# Recognizing ribosomal protein bS16 with an antibody Fv

The site on bacterial small ribosomal subunit protein bS16 poses a problem of mixed chemistry. Basic side chains lie close to tyrosines, prolines and a methionine, spread over loops, strands and a helix. A binder must cover nonpolar surface while accommodating the charged and hydrogen-bonding groups around it.

Target sequence: MVKIRLKRMGKKRKPFYHVVVADARTARDGKIIDKVGTYDPMTTPSTINIDLEKVTTWIKNGAKPTETAKKLIDIAEKAGK

Starting Fv: VH: EVQLVESGGGLIQPGGSLRLSCVVSGFTVSSYEMSWIRQAPGKGLEWVSVIYRVGITYYADSVKGRFTISRDSSQNTLYLQMNSLRAEDTAVYYCARGPSRFDAWGQGTLVTVSS VL: DIQMTQSPSPLSASVGDRVTITCQASQDIGNDLNWYQQKPGKAPKLLIHDTSKLQAGVPSRFSGSGSGTDFTFTISSLQPEDIATYYCQQHGDVPWTFGGGTKVEIK

This is the structural model for those sequences.
């Protein structure tokens, strides 16, 4: 099962995330299949960059977004990016 | 205009539970990162918790496992569920807009934990 | 956790005086420092973000400077309405931490 999820970059520093496609059985630190965006919650307003074309294609191909990824995708769709 | 109004504070015994509410207006609670910050009487400020726009949460070590931040977009309200309360949790609790730059604050609600 | 040390605390000054408050971080935080004003019985108010950037509506007598570990907050000419406690706050590394505060009083 392929999932679209947030991957936290860095350690205890400021939160920053890549939005990635990965096999659900792969460890969270494991190899990703594709990168479809970024989320920086520390900017004002927060910075969201989602490749909606890639996301749509992966979802049509059976990828399942996590709850957090789904919310991020919804925000990007409403903002038109 | 931006407004945040906390409620739900009061006197509670150690080990008890309390839920704080923060009703916001002038913006949508789910469109911003939101935080709780507390101030013990006569003391400085302590960050308690944050909820990000996408629902990711973080907690100060002193409250982790006991406190839960949440929100309800339909009521435009931020919550802090506080369980297993201790005397050292006695403080004024502020809700604030932001993950790290707190540019709007409520008036605060006092929580007193005492036998 | 990053420790934030403020000085002086407390501080007494006369109207018209230049007031300087310093804040020292226990490790390098770049420019990730905010300053808040808290008047008695009120919530904190953000004055300065990211070391030196003034929030909209904040009087120009307030300023901030510094980088890395050493930061300065300045009131160029103290006014009666500036009686408050001032806090620095870092956002360079989680958890975000505040200085102990500097209470500014009029002589």
């Amino acid at each position: 099962m392929v999932k679209i999820r947030l991957k936290r970059m860095g350690k205890k520093r400021k939160p920053f995330y890549h939005v990635v496609v990965a096999d659900a059985r792969t460890a969270r630190d494991g190899k990703i299949i594709d990168k479809v965006g970024t989320y920086d919650p520390m900017t004002t307003p927060s910075t969201i960059n989602i490749d909606l074309e890639k996301v749509t294609t992966w979802i049509k191909n059976g990828a399942k977004p996590t709850e957090t990824a789904k919310k991020l995708i919804d925000i990007a769709e409403k903002a038109g990016k | 205009e931006v407004q945040l109004v906390e409620s739900g504070g009061g006197l509670i015994q150690p080990g008890g539970s309390l839920r704080l509410s923060c009703v916001v207006s002038g913006f949508t609670v789910s469109s911003y990162e939101m935080s709780w910050i507390r101030q013990a009487p006569g003391k400085g400020l302590e960050w308690v918790s944050v909820i990000y726009r996408v629902g990711i949460t973080y907690y100060a070590d002193s409250v982790k496992g006991r406190f839960t931040i949440s929100r309800d977009s339909s009521q435009n309200t931020l919550y802090l569920q506080m369980n297993s309360l201790r005397a050292e949790d006695t403080a004024v609790y502020y809700c604030a807009r932001g993950p790290s730059r707190f540019d709007a604050w409520g008036q605060g609600t006092l929580v007193t934990v005492s036998s | 956790d990053i420790q934030m040390t403020q000085s002086p605390s407390p501080l007494s000054a006369s109207v018209g005086d230049r007031v300087t408050i310093t804040c020292q971080a226990s490790q390098d935080i770049g420019n990730d420092l905010n300053w808040y004003q808290q008047k008695p019985g009120k919530a904190p108010k953000l004055l300065i973000h990211d070391t030196s950037k003034l929030q909209a509506g904040v009087p120009s007598r307030f300023s901030g400077s510094g980088s890395g570990t050493d930061f300065t907050f300045t009131i160029s000419s103290l006014q009666p309405e500036d009686i408050a406690t001032y806090y620095c706050q870092q956002h360079g590394d989680v958890p975000w931490t505040f200085g102990g505060g500097t209470k500014v009083e009029i002589k």

All structures and outcomes here are computed predictions, untested by experiment. Binder residues carry the prefix H: (heavy chain) or L: (light chain), target residues carry none, and numbering runs sequentially along each chain.

## 1. H:R101Y

H:R101, in CDR-H3, only grazes T44 in a target loop. Relative to the starting design, predicted binding deteriorates with tyrosine, and the mutation is dropped. No reliable binding mode emerges. So light a contact does not explain the loss, though a rigid ring may fit poorly here.

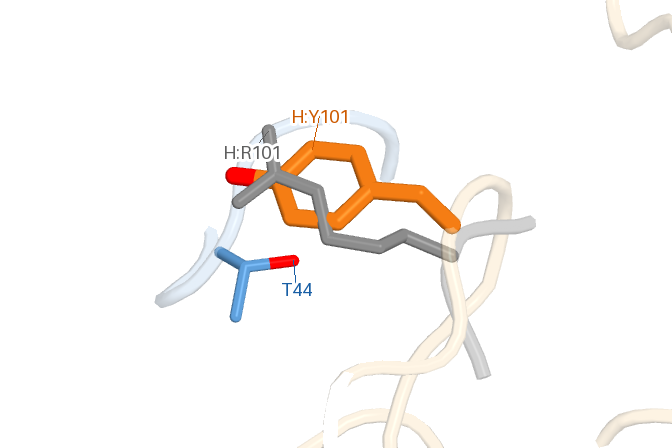
H:R101Y near T44, with the old side chain in gray, the new one in orange and target residues in blue. The close-ups each come from a single predicted structure, whose polar contacts are dashed; the discussion ignores those that don't recur across predictions.

## 2. H:R53L

H:R53, in CDR-H2, hydrogen-bonds to S46 and lies against the helical residue I75. In the leucine variant, the predicted interaction is weakened, so arginine stays. The model cannot place this binder with confidence. Leucine may give up the polar contact without a shape that compensates.

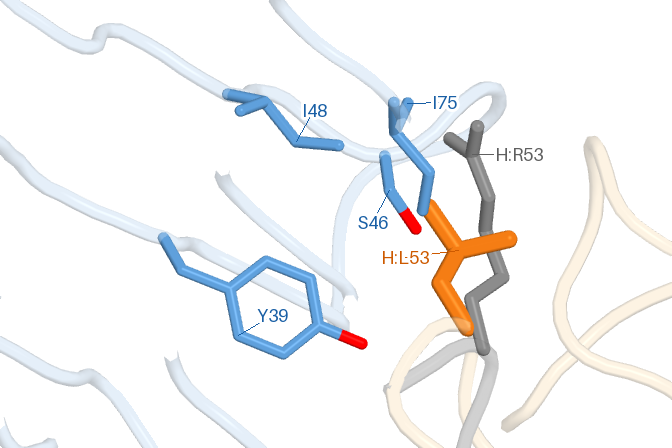
H:R53L with target residues Y39, S46, I48 and I75.

## 3. H:Y52R

H:Y52, in CDR-H2, covers P15, P41 and M42. The modeled complex suggests that arginine leaves binding about unchanged, and it is not adopted. The binder docks differently, however, with H:R52 forming a salt bridge to D74 and approaching the like charge of K81. The tie therefore says little about how arginine suits the original patch.

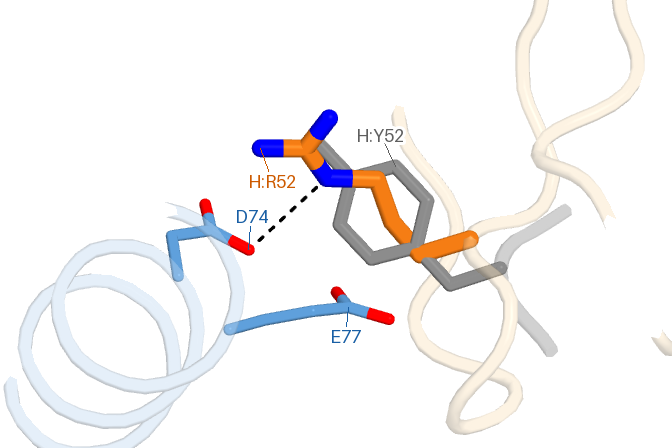
H:Y52R near D74 and E77, with the old binder laid onto the new pose.

## 4. H:Y58F

H:Y58, in CDR-H2, hydrogen-bonds to the strand residues R8 and Y17. When phenylalanine is introduced, the complex is predicted to be about as tight, and tyrosine is retained. Without the hydroxyl, the ring merely brushes Y17. The hydrogen bonds may add little beyond what water would supply.

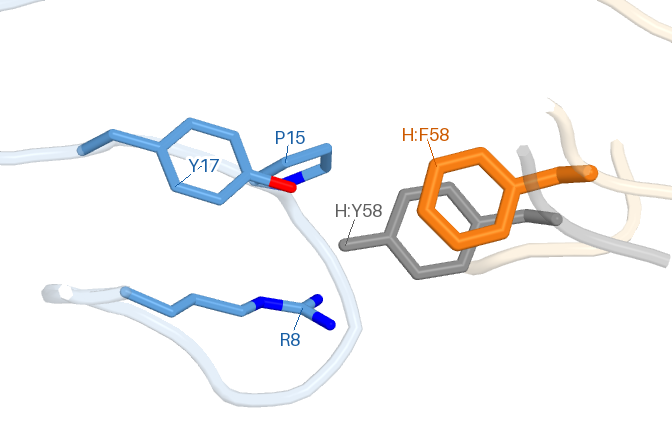
H:Y58F with target residues R8, P15 and Y17.

## 5. L:G92D

L:G92, in CDR-L3, makes glancing contact with K14. In the presence of aspartate, predicted binding appears greatly diminished, and glycine stays. No dependable pose is found, despite the prospect of pairing with a lysine. The loop may need glycine's small size or backbone freedom.

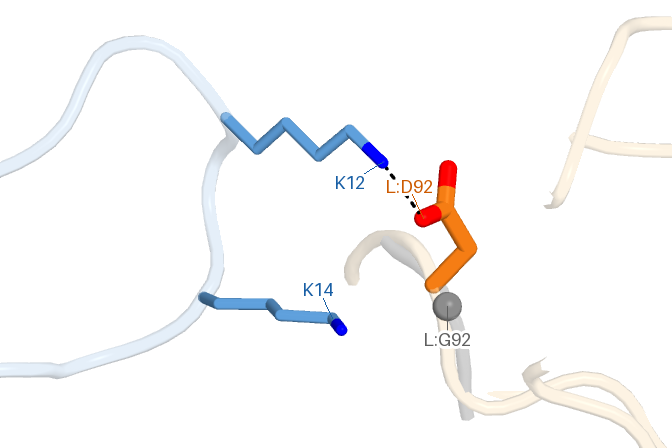
L:G92D beside target residues K12 and K14.

## 6. H:S100G

H:S100, in CDR-H3, lightly touches M42. With glycine, predicted affinity is similar, so serine is kept. The faint contact survives, while H:Y52 loses its own contact with M42. The serine side chain probably contributes little at this stage.

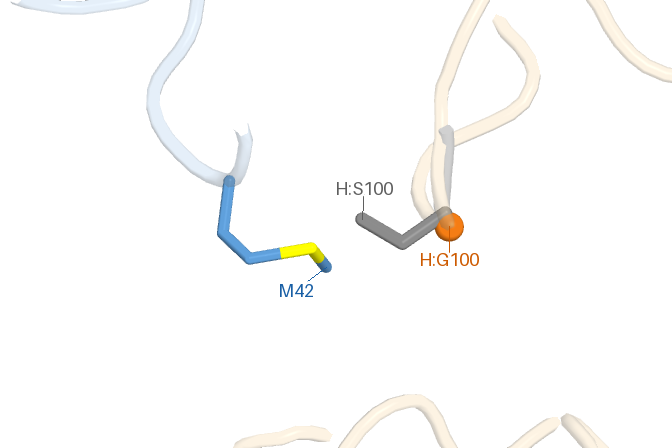
H:S100G beside target residue M42.

## 7. H:V54Y/H:I56T/H:Y58F

In CDR-H2, H:V54 sits against Y39 and L72, H:I56 rests on Y17, and H:Y58 hydrogen-bonds to R8 and Y17. With all three replaced, predicted binding deteriorates sharply, and the set is discarded. The binder has no trustworthy placement. Because H:Y58F alone is tolerated, suspicion falls on crowding by H:Y54, lost nonpolar contact at H:T56, or the combination.

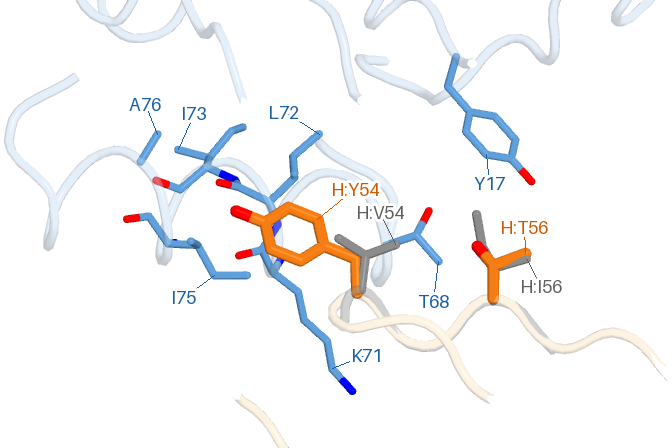
H:V54Y and H:I56T laid onto the earlier design's pose, near Y17, T68, K71, L72 and I75.

## 8. H:R53I/H:P99F/L:D93E

H:R53 contacts S46 and I75, H:P99 in CDR-H3 meets M42, and L:D93 in CDR-L3 skims K12 and R13. In this variant, the predicted interaction is strengthened, making it the best design so far.

H:I53 now lies against Y39, H:F99 spans P15 and M42, and L:E93 reaches along R13. H:Y32 gains contact with T44 and P45, and H:E33 gains a hydrogen bond to S46, while H:Y52 leaves P15 and M42. Better coverage of nonpolar surface is a plausible cause, but no single mutation can be credited. Given the result with H:R53L, either isoleucine's shape or the accompanying changes may matter.

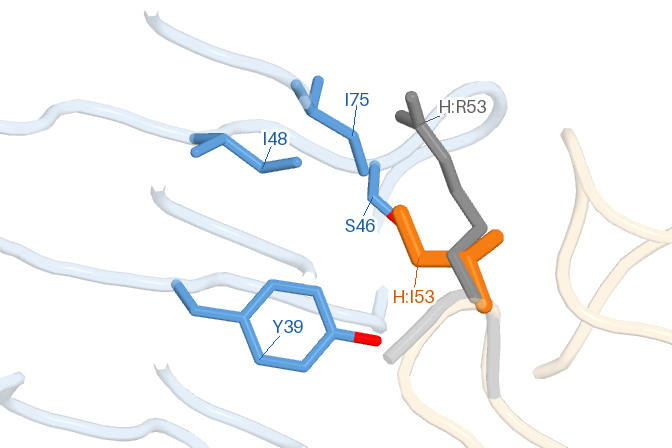
H:R53I with target residues Y39, S46, I48 and I75.

## 9. H:F99R

H:F99 lies over P15 and M42. The modeled complex suggests that arginine loosens binding greatly compared with the best design so far, so phenylalanine remains. No convincing arrangement is obtained. Proline and methionine offer no countercharge, which probably makes a guanidinium group costly to bury here.

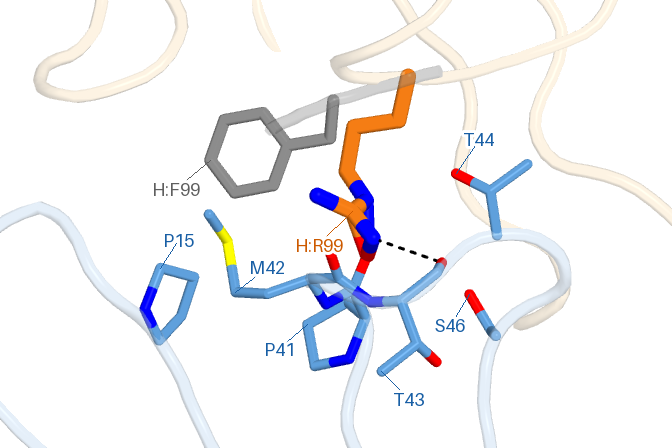
H:F99R facing P15 and the target loop that includes P41, M42 and T44.

## 10. H:E33D

H:E33, in CDR-H1, hydrogen-bonds to Y39 and S46 and touches P41. When aspartate is introduced, the predicted complex is weaker, and glutamate is kept. H:D33 holds only the bond to S46. H:Y32 loses T44 and P45, and H:S100 loses M42, although H:R101 settles against T44. With the charge unchanged, the likely problem is reach, since aspartate is one methylene shorter.

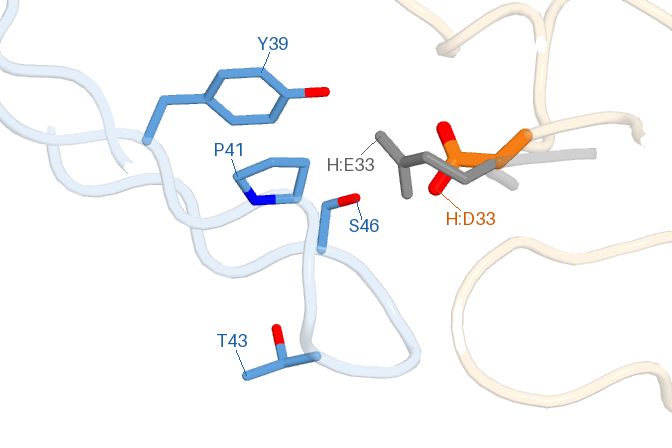
H:E33D with target residues Y39, P41, T43 and S46.

## 11. H:Y52L

H:Y52 now contacts Y17, Y39 and P41. In the presence of leucine, predicted binding appears enhanced, and this becomes the best design so far. H:L52 keeps Y17 and P41 but releases Y39, while H:Y58 gains P15 and H:F99 gains P41. The smaller side chain may let the neighboring rings settle closer to the target's prolines.

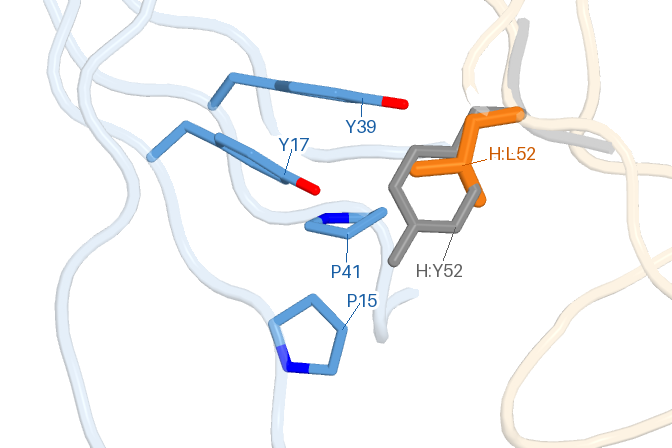
H:Y52L among target residues P15, Y17, Y39 and P41.

## 12. H:R101L

H:R101 rests against T44. With leucine, predicted affinity is similar to that of the best design so far, and arginine is retained. H:L101 makes the same contact, and the backbone of L:H91 gains a hydrogen bond to K14. The charge seems dispensable, so the earlier loss with tyrosine more likely reflects its shape or bulk.

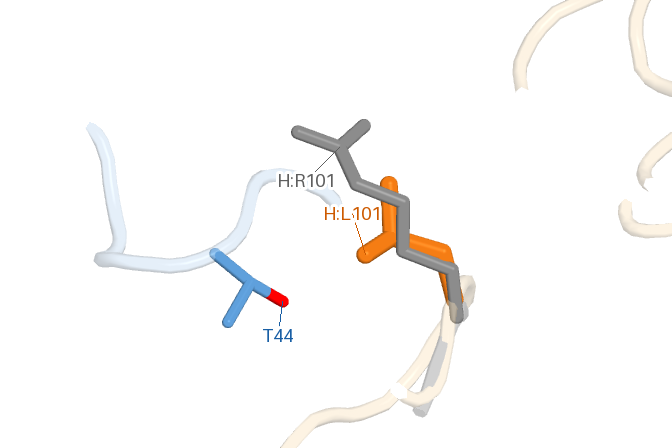
H:R101L beside target residue T44.

## 13. H:Y32S

H:Y32, in CDR-H1, leans on T44 and P45. Predicted binding persists essentially unchanged with serine, and the mutation is not carried forward. H:S32 has no lasting contact with the target, and H:I53 loses Y39. The tyrosine's contacts are probably peripheral and worth little.

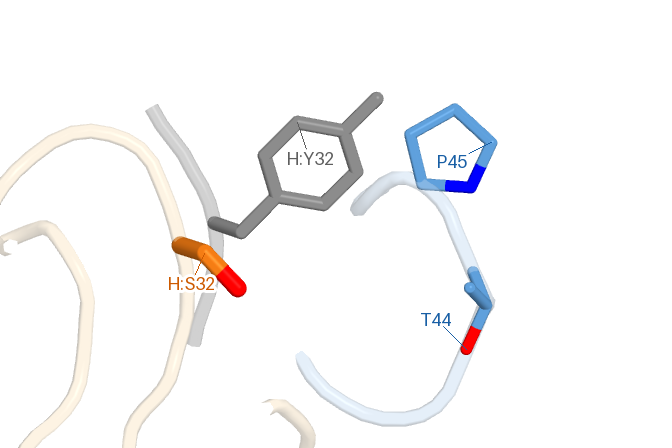
H:Y32S near target residues T44 and P45.

## 14. L:V94L

L:V94, in CDR-L3, lies against R13 and shares a backbone-to-backbone hydrogen bond with it. In the leucine variant, the predicted interaction is strengthened, giving a new best design so far. L:L94 preserves both contacts and also reaches P15. The extra carbon likely covers more nonpolar surface without disturbing the backbone pairing.

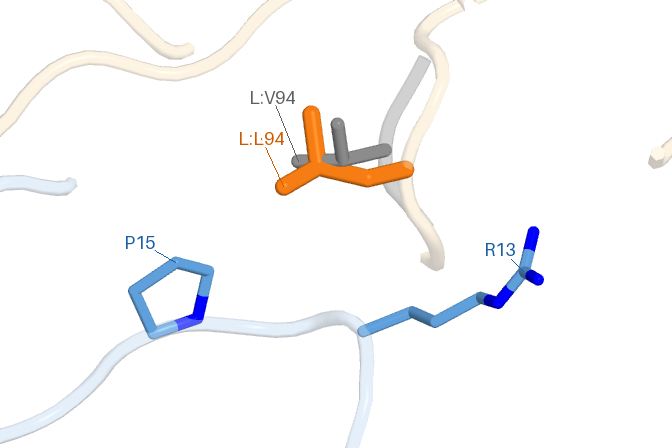
L:V94L with target residues R13 and P15.

## 15. H:F102Y

H:F102, in CDR-H3, makes no consistent contact with the target. The modeled complex suggests that tyrosine does not appreciably change binding, and phenylalanine stays. H:Y102 also remains clear of the target, so its hydroxyl presumably has no partner there.

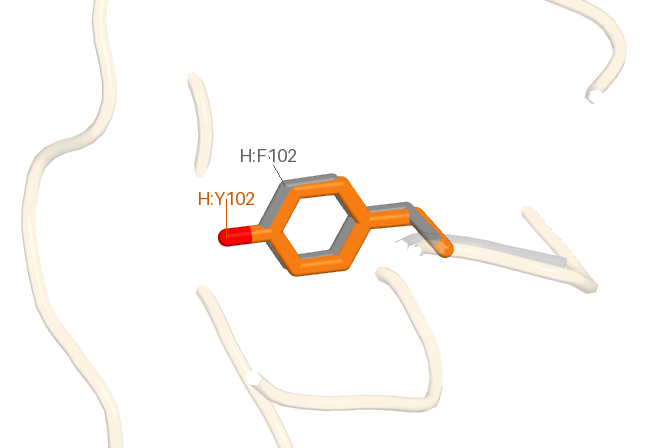
H:F102Y, with no target residue close enough to be drawn.

## 16. H:I53Y/H:S100Y/L:W96V

H:I53 sits against Y39 and I48. H:S100 touches M42 and hydrogen-bonds to its backbone, while L:W96 in CDR-L3 meets the same methionine. When the three mutations are introduced, the predicted complex is much weaker, and they are rejected. The model finds no credible docking. The added tyrosines may crowd the interface, or valine may leave a gap beside M42, but these effects cannot be separated.

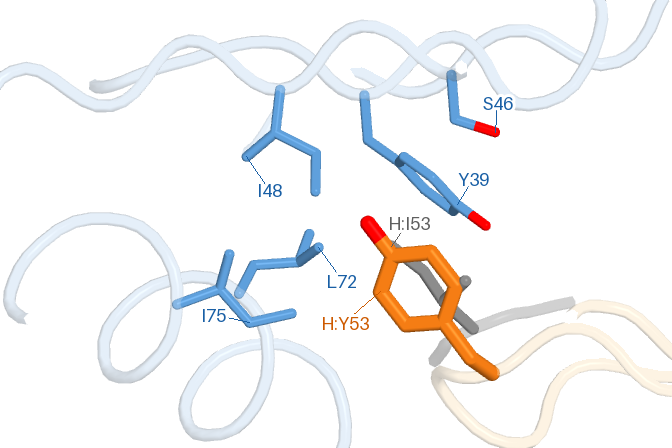
H:I53Y with target residues Y39, S46, I48, L72 and I75.

## The final design

The best overall is design 14, carrying H:Y52L/H:R53I/H:P99F/L:D93E/L:V94L. It is predicted to bind far better than the starting Fv, with moderate confidence in the modeled interface.

Final sequence: VH: EVQLVESGGGLIQPGGSLRLSCVVSGFTVSSYEMSWIRQAPGKGLEWVSVILIVGITYYADSVKGRFTISRDSSQNTLYLQMNSLRAEDTAVYYCARGFSRFDAWGQGTLVTVSS VL: DIQMTQSPSPLSASVGDRVTITCQASQDIGNDLNWYQQKPGKAPKLLIHDTSKLQAGVPSRFSGSGSGTDFTFTISSLQPEDIATYYCQQHGELPWTFGGGTKVEIK

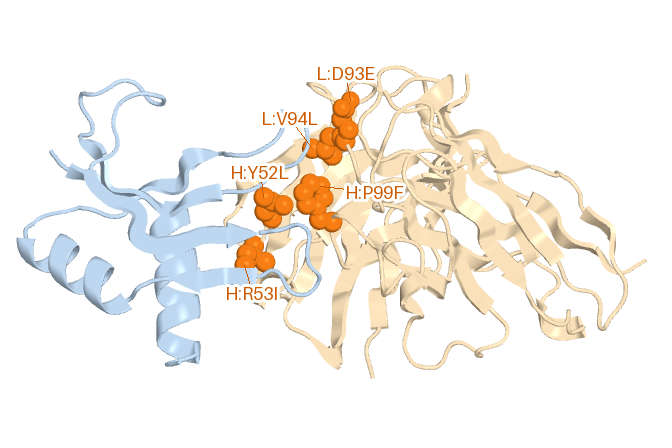
The final complex, with the target in pale blue, the binder in pale orange and the side chains that differ from the start as orange spheres.

## What this target wants from a binder

The predictions favor well-fitted nonpolar side chains over P15, Y17, P41 and M42. Leucine at H:52 and L:94 each improves predicted binding as a single change, and phenylalanine at H:99 is much preferred to arginine. H:I53 and H:V54 cover Y39 and its neighbors, H:I56 meets Y17, and L:W96 meets M42, although their individual contributions are not isolated.

Among polar groups, the predictions favor glutamate at H:33, long enough to reach Y39. The modeled interface also pairs L:D32 with K14 and the L:94 backbone with R13. The H:Y58 hydroxyl and the side chains of H:Y32 and H:S100 appear less important.

The changes to avoid are a positive charge at H:99, a shorter acid at H:33, aspartate in place of L:G92 and tyrosine at H:101. Leucine alone at H:53 is also disfavored, as are the combinations that put tyrosine at H:53 or H:54. On this site, the predictions favor the right reach and shape over simply adding bulk or opposite charge.